A minibinder against precorrin-2 dehydrogenase

The target, precorrin-2 dehydrogenase from Eubacteriales (possibly a single domain of it): MGAYFPIFINMEGKQVQVFGGGTIAGRRISVLLEFGARICVTAPEISEDLKELAEREANLTLEYRTFRPGELQEADMVLAATDDKNVNDMIYRECRHKGILVNVASDKEKCDFYFPGIAREGEITVGITAGGVNHRKAAQVTADIQKLLKSQEGEDL

The starting binder, a 79-residue miniprotein: RRRFLALSAEELVRLIRRILEILRSYSGADFRVRLDAFPDDDGRRFFVLFFNADGDLVVVMQPRPPSGASEVRELFRRR

The predicted pose of the binder on its target:
Amino acid sequence: MGAYFPIFINMEGKQVQVFGGGTIAGRRISVLLEFGARICVTAPEISEDLKELAEREANLTLEYRTFRPGELQEADMVLAATDDKNVNDMIYRECRHKGILVNVASDKEKCDFYFPGIAREGEITVGITAGGVNHRKAAQVTADIQKLLKSQEGEDL
Amino acid sequence: RRRFLALSAEELVRLIRRILEILRSYSGADFRVRLDAFPDDDGRRFFVLFFNADGDLVVVMQPRPPSGASEVRELFRRR
Repeated sequence: MGAYFPIFINMEGKQVQVFGGGTIAGRRISVLLEFGARICVTAPEISEDLKELAEREANLTLEYRTFRPGELQEADMVLAATDDKNVNDMIYRECRHKGILVNVASDKEKCDFYFPGIAREGEITVGITAGGVNHRKAAQVTADIQKLLKSQEGEDL
Repeated sequence: RRRFLALSAEELVRLIRRILEILRSYSGADFRVRLDAFPDDDGRRFFVLFFNADGDLVVVMQPRPPSGASEVRELFRRR
């Protein structure tokens, strides 16, 4: 594997189309909203957590439907996180054809960018990759780093 | 009252070492740390990079650059 080049992208005002309304999409959506992205979630069924989030986040819009081939036009980024591999492949192919950056949550080989674990507190941002290994370990590392960052905030009063 | 506005060089080193302990606990191996500064519009991008034993970049941290950023680099050069 070649060298991984770290890039921080200004997400303020970026248009992100998310296909899939489950827990995987929800975690990524929450993080992207913290960075100022404008997100449209498209899924026939959307989790209660996402519905509640959309009620309090002006940058999050929900559409209760499936992906319609040909609809991708002005998205800066796409997350394909449906439970249907064939739908995710259709989204991937359309993004590739139109030059839109895409991440297919279930297929690391179909990702133009990597969505790392994020731990953030104050002005500190930490990104954690799975490194091609166990995603469960990456999530645990992320959680522990997040706890560590929060302990730094609460220490000095 | 201002919390976490910026870390001192000593605080940043301690944070880096705590992150290394976490990474070691999950991997069983030591990670290497590299400090990179990238110019941007503000000239203030500062990154802490954590590499596993195979040389893969696993963690990227962007703190606010401390006033003693060169001192942080010196502390890690001695390893």

The site combined a strand, a helix and a nearby loop of the target. The binder's third strand paired with the target strand through backbone hydrogen bonds to T125, G127 and T129, while its side chains reached the target loop at P6 and F8. The binder's first helix lay along the target helix, from Q140 to L149.

All structures and binding effects described here come from computation, not from measurement in a laboratory. Each design made replacements in the binder and was compared with the parent sequence, meaning the best one so far.

1. Replacing Q with M at position 62, in the third strand, gave a predicted gain. Q62 had rested on target F8 and bonded through its backbone to T125. In a shifted pose, M62 only grazed target E123 and I124, binder F4 reached target G122, and binder R64 lost its salt bridge to target E123. Methionine may suit these partly nonpolar surroundings, though the contacts did not explain the gain. This design became the parent sequence.

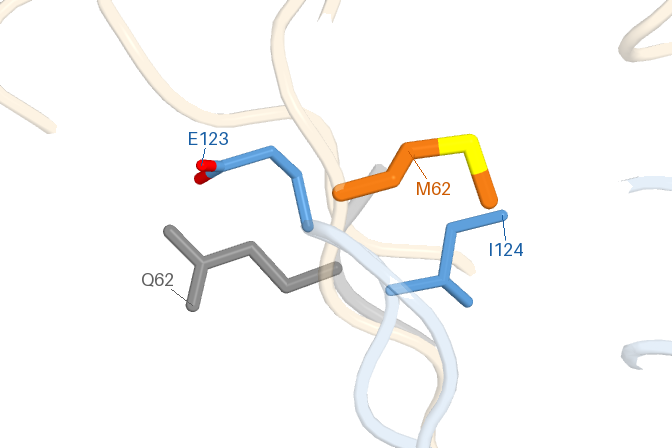
Q to M at position 62 near target E123 and I124, with the old binder laid onto the new pose, the old side chain gray, the new one orange and target residues blue. Here and below, any dashes link polar atoms that lie close in one sampled model; the discussion ignores those that don't recur across predictions.

2. L to N at position 15, with F to L at position 47, came out far behind in the prediction. In the first helix, L15 had nestled against target L148 and L149, whereas N15 hydrogen-bonded to target Q152. Strand position 47 kept its contact with target F8. A polar bond was probably a poor exchange for buried leucine surface, although either replacement could have contributed.

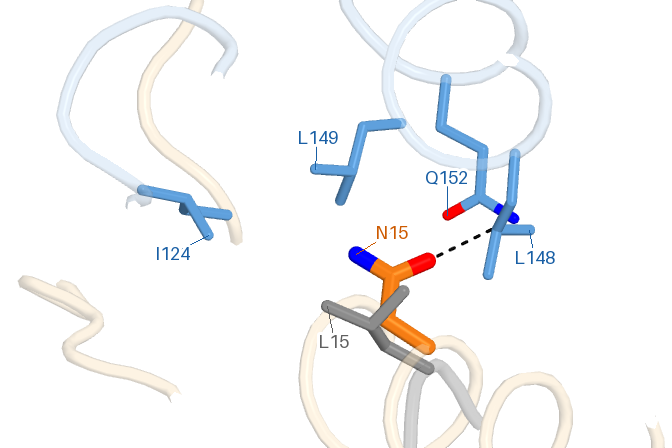
L to N at position 15, with target I124, L148, L149 and Q152.

3. L to R at position 15, made alone, produced a large predicted loss. The complex could no longer be modelled reliably. Arginine put a charge where leucine had met two target leucines, which suggested that this patch needed a nonpolar partner.

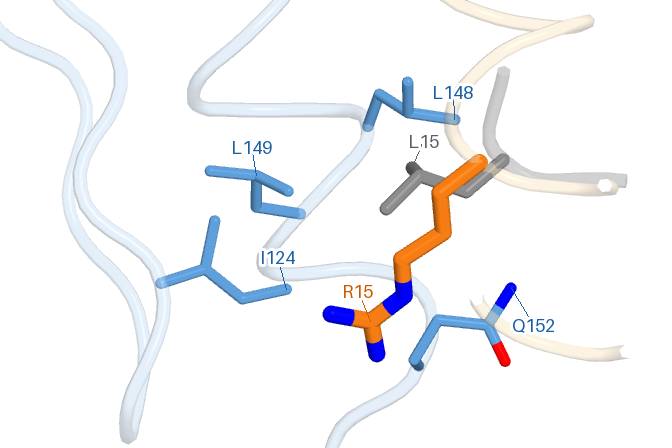
L to R at position 15, with target I124, L148, L149 and Q152.

4. With R to S at position 1 and P to T at position 63, the binder was expected to be stronger. R1 had only brushed target E155, and S1 made no lasting contact. Position 63 moved from target E123 to I124, while binder R64 regained E123 and binder L57 reached target A130. Threonine generally suits a strand better than proline, but its share of the gain was not isolated. Both replacements entered the parent sequence.

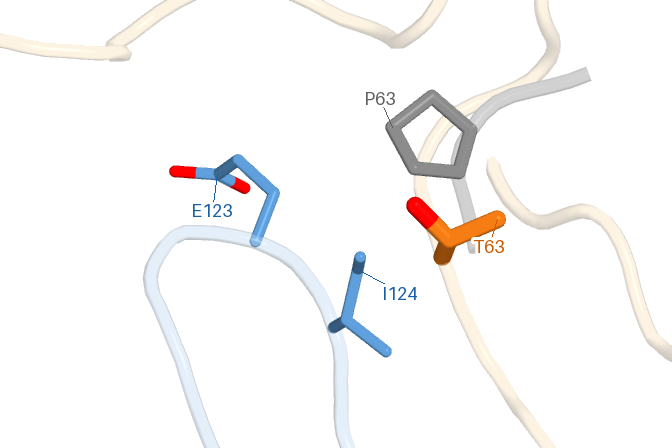
P to T at position 63, with target E123 and I124.

5. F to N at position 4 and R to K at position 45, both in loops, left the prediction essentially unchanged. N4 leaned on and hydrogen-bonded to target E123, which F4 had only skimmed, and K45 gave up the faint contact of R45 with the same residue. The added bond brought no evident net benefit, and the parent sequence was retained.

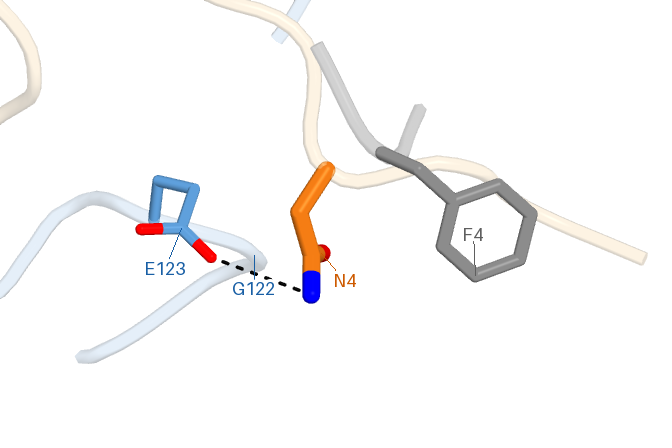
F to N at position 4, with target G122 and E123.

6. The design carrying R to Y at position 3 and V to L at position 60 came out ahead in the prediction. R3 had held no stable contact in the parent, but Y3 lay against target E121, I124, L149 and Q152 and formed a backbone hydrogen bond with E123. L60 kept valine's contacts with target P6 and F8 and its backbone bond to G127, and added I7. Binder T63 left target I124. Both new side chains plausibly covered more nonpolar surface, and they were carried forward together.

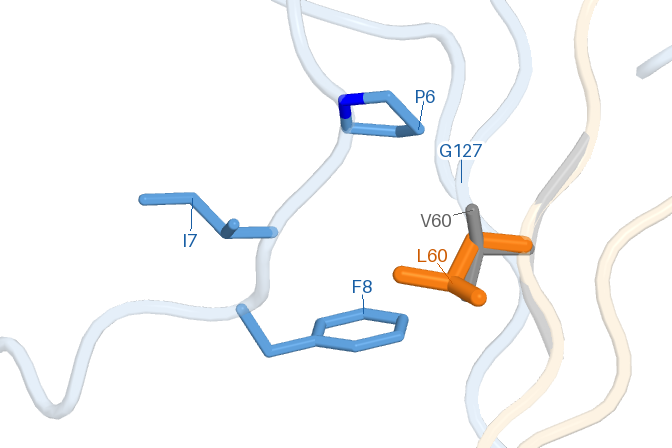
V to L at position 60, with target P6, I7, F8 and G127.

7. E to R at position 11, with L to I at position 49, gave a predicted loss. R11 formed a new salt bridge from the first helix to target D156, while I49 lost leucine's light touch on target P6. Binder Y3 lost target E121 and its backbone bond to E123, and binder F38 left target F5. These losses may have outweighed the new ion pair.

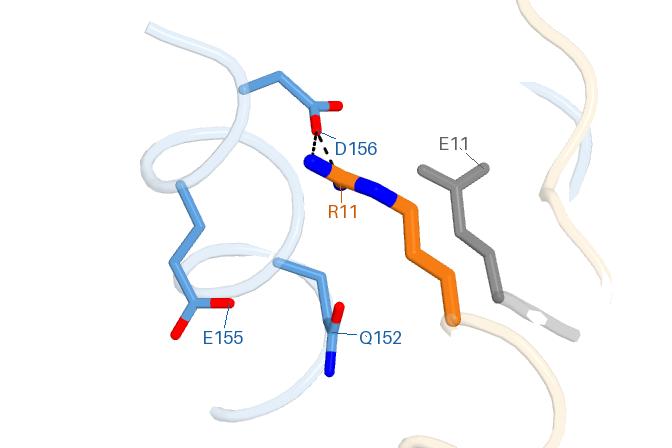
E to R at position 11, with target Q152, E155 and D156.

8. G to A at position 43 was expected to make a much weaker binder. No dependable binding arrangement emerged, yet G43 had made no persistent contact with the target, so the contacts offered no explanation. The binder's loop may have needed a backbone conformation that glycine adopts more easily than alanine.

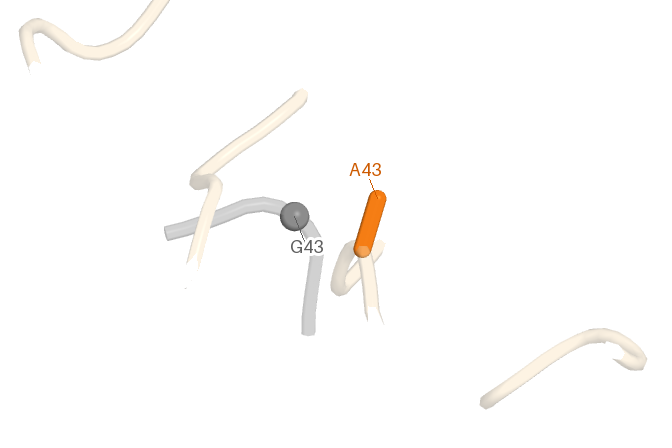
G to A at position 43, with no target residue near enough to be drawn.

9. Y to H at position 26 and M to R at position 62 together fell far behind in the prediction, and the binder's placement became uncertain. From the first helix, Y26 had covered target K137, Q140, V141 and D144 and hydrogen-bonded to D144. M62, in the current parent, lay on target F8 with a backbone bond to T125. A smaller ring or a new charge could each have been responsible.

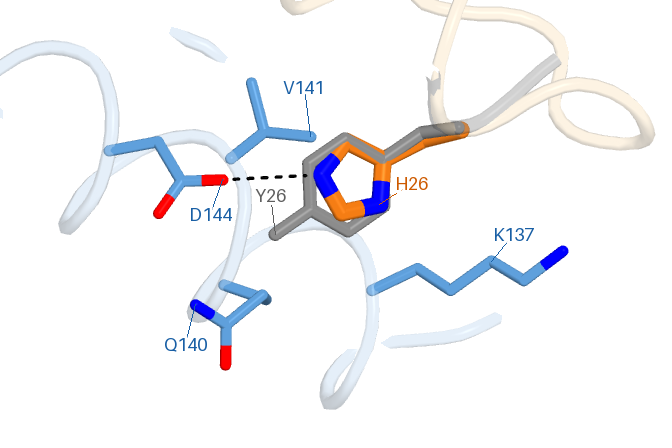
Y to H at position 26, with target K137, Q140, V141 and D144.

10. A predicted loss followed S to G at position 1 and L to P at position 60. G1 lost serine's faint contacts with target E121 and E153. P60 still met target P6, F8 and G127 and kept a backbone bond to G127, but no longer reached I7. Proline is short and lacks a backbone NH, which probably made it a poor fit within a paired strand.

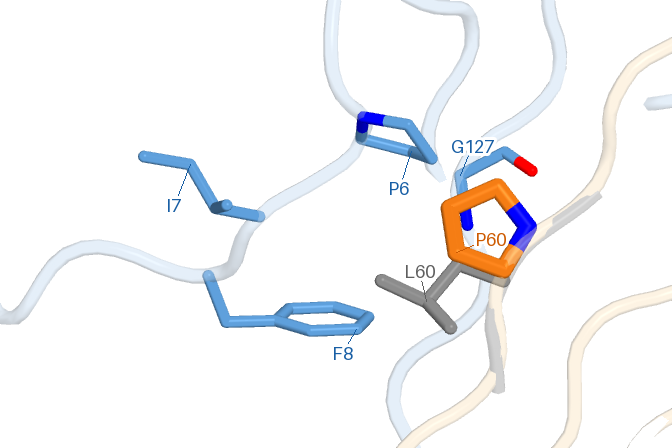
L to P at position 60, with target P6, I7, F8 and G127.

11. E to Y at position 11 and R to D at position 14 led to a large predicted loss. Y11 found target I124 and Q152, and D14 hydrogen-bonded to Q152, where R14 had only grazed Q152 and D156. These contacts belonged to a different pose, however. The tyrosine may have competed with binder Y3 for the same surface, and the aspartate may have been unwelcome near the acidic end of the target helix.

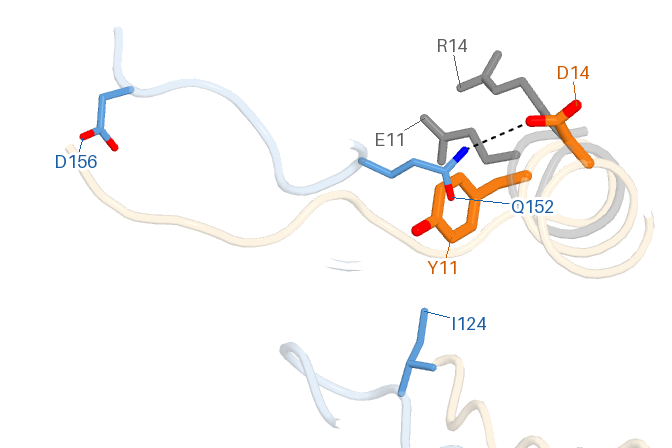
E to Y at position 11 and R to D at position 14, with target I124, Q152 and D156.

12. S to N at position 1, with Y to H at position 26, was expected to give a weaker binder. N1 remained marginal, near target E121. H26 kept Q140, V141 and the hydrogen bond to D144 on the target, and made a backbone bond to K137. However, binder D56 lost its salt bridge to target K137, and binder L57 traded target A130 and K137 for P6. The larger tyrosine ring may have held this corner together better.

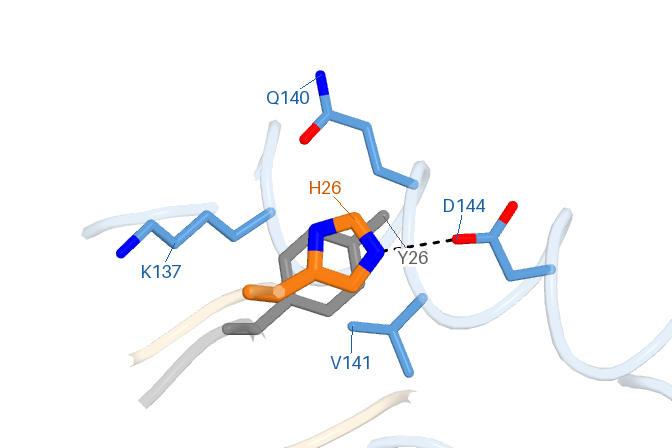
Y to H at position 26, with target K137, Q140, V141 and D144.

13. On its own, M to R at position 62 came out far behind in the prediction. The backbone bond to target T125 survived, but the contact with target F8 did not. Binder F38, D56 and L57 also lost target F5, K137 and A130, respectively. A charged side chain apparently fitted poorly here, and it could have accounted for much of the loss in design 9.

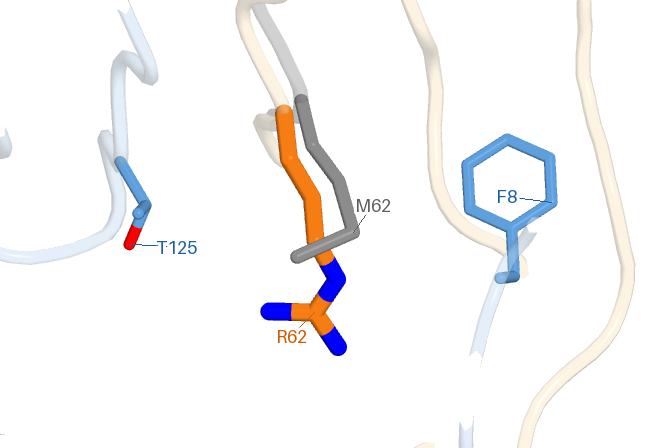
M to R at position 62, with target F8 and T125.

14. S to A at position 1 and F to G at position 4 brought a large predicted loss, with no trustworthy model of the complex. S1 had been peripheral, while F4 rested on target G122. Since asparagine had been tolerated at position 4 in an earlier parent, the ring itself seemed dispensable. Glycine may instead have loosened the loop that carried binder Y3.

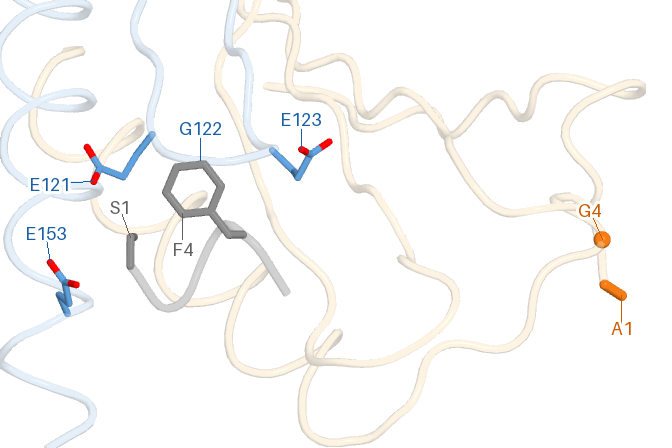
S to A at position 1 and F to G at position 4, laid onto the earlier pose, with target E121, G122, E123 and E153.

15. Combining F to L at position 47 with R to E at position 64 put the design behind in the prediction. L47 still touched target F8, but E64 placed a negative charge beside target E123, so repulsion was a likely contributor. The binder also lost its hold on target F5, A130 and K137. This loss was milder than that of design 2, which shared L47, hinting that N15 had done much of the damage there.

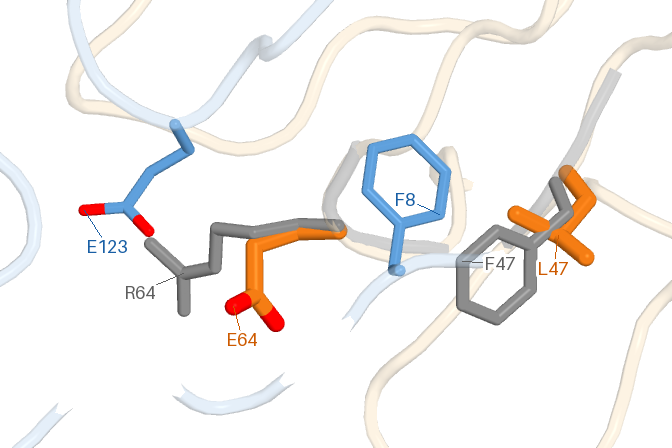
R to E at position 64 and F to L at position 47, with target F8 and E123.

16. Y to F at position 26, with L to A at position 60, was expected to bind far more weakly. The binder's position could not be established. Phenylalanine lacked the hydroxyl available for bonding to target D144, and alanine was probably too small to span target P6, I7 and F8. The two effects could not be separated.

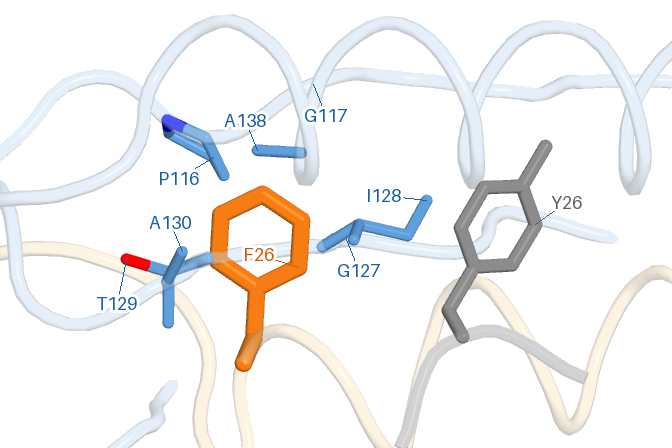
Y to F at position 26, laid onto the earlier pose, with target P116, G117, G127, I128, T129, A130 and A138.

17. F to I at position 38 and F to V at position 51 gave a large predicted loss and left the docking unresolved. From a loop and the second strand, these binder rings had rested on target F5 and M1, respectively. Smaller, branched side chains may have fallen short of the target or unsettled the binder's own fold.

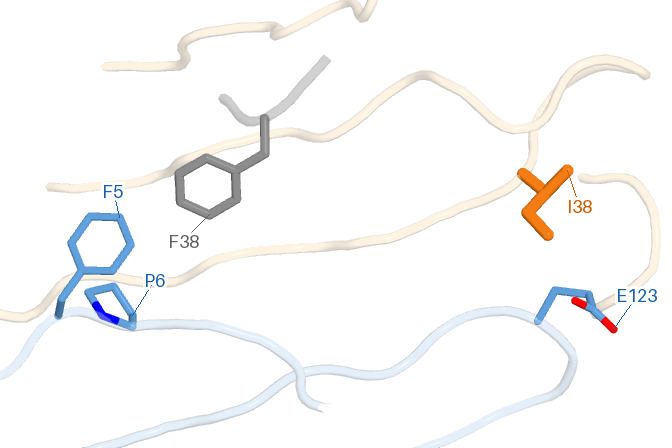
F to I at position 38, laid onto the earlier pose, with target F5, P6 and E123.

18. F to L at position 4 and M to L at position 62 finished far behind in the prediction. L4 left target G122 and only brushed E123. L62 met target I124 but lost F8 and the backbone bond to T125. Despite a new backbone bond from binder L57 to target T129, contacts with target F5, K137 and L149 were lost. Branched leucine may have fitted less readily than flexible methionine, though position 4 could have shared the blame.

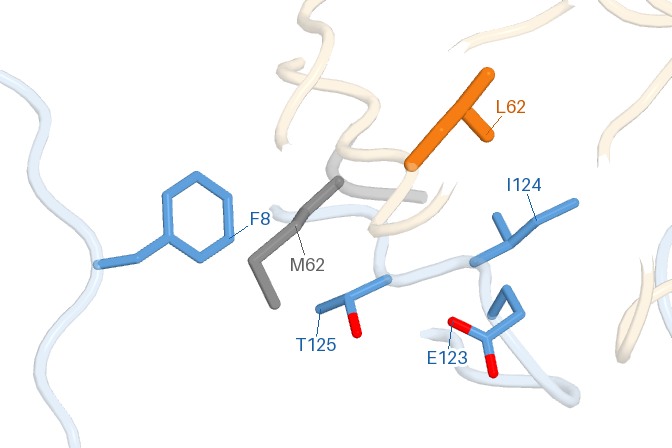
M to L at position 62, with target F8, E123, I124 and T125.

The best design overall was design 6, which carried S1, Y3, L60, M62 and T63. It had a confidently modelled interface and was expected to be a much stronger binder than the starting sequence.

Its sequence: SRYFLALSAEELVRLIRRILEILRSYSGADFRVRLDAFPDDDGRRFFVLFFNADGDLVVLMMTRPPSGASEVRELFRRR

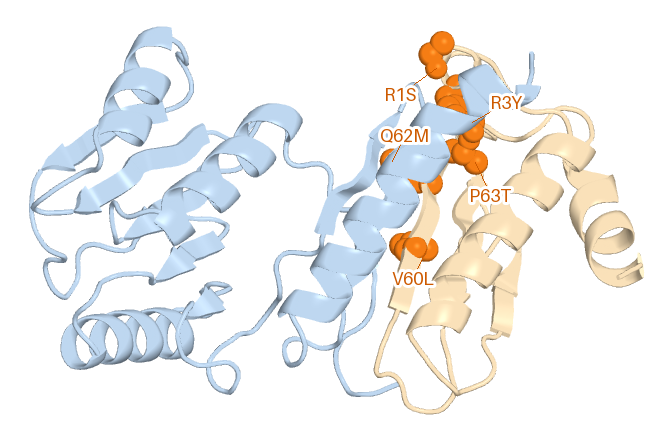
The whole final complex, with the target pale blue, the binder pale orange and the side chains that differ from the start as orange spheres.

The predictions favored a binder strand at positions 58 to 62, paired with target T125, G127 and T129 and bearing nonpolar side chains. Leucine at 60 and methionine at 62 faced the target loop around F8, while V59 and M61 met target I128, V126 and I124. Along the target helix, the favored binder had leucine at 15 against L148 and L149, isoleucine at 22, and tyrosine at 26 beside D144. Around the edges, it had tyrosine at 3 bridging the target's strand and helix, phenylalanines at 38, 47 and 51 on target F5, F8 and M1, and aspartate at 56 opposite target K137. Many of these preferences rested on paired replacements or on contacts alone.

The clearest things to avoid were arginine at binder positions 15 and 62 and alanine in place of G43, each a large predicted loss by itself. Paired replacements also argued against proline or alanine at 60, histidine or phenylalanine at 26, glycine at 4 and an acid at 64. New polar contacts at the rim did not yield a predicted gain when the nonpolar contacts or backbone pairing were disturbed.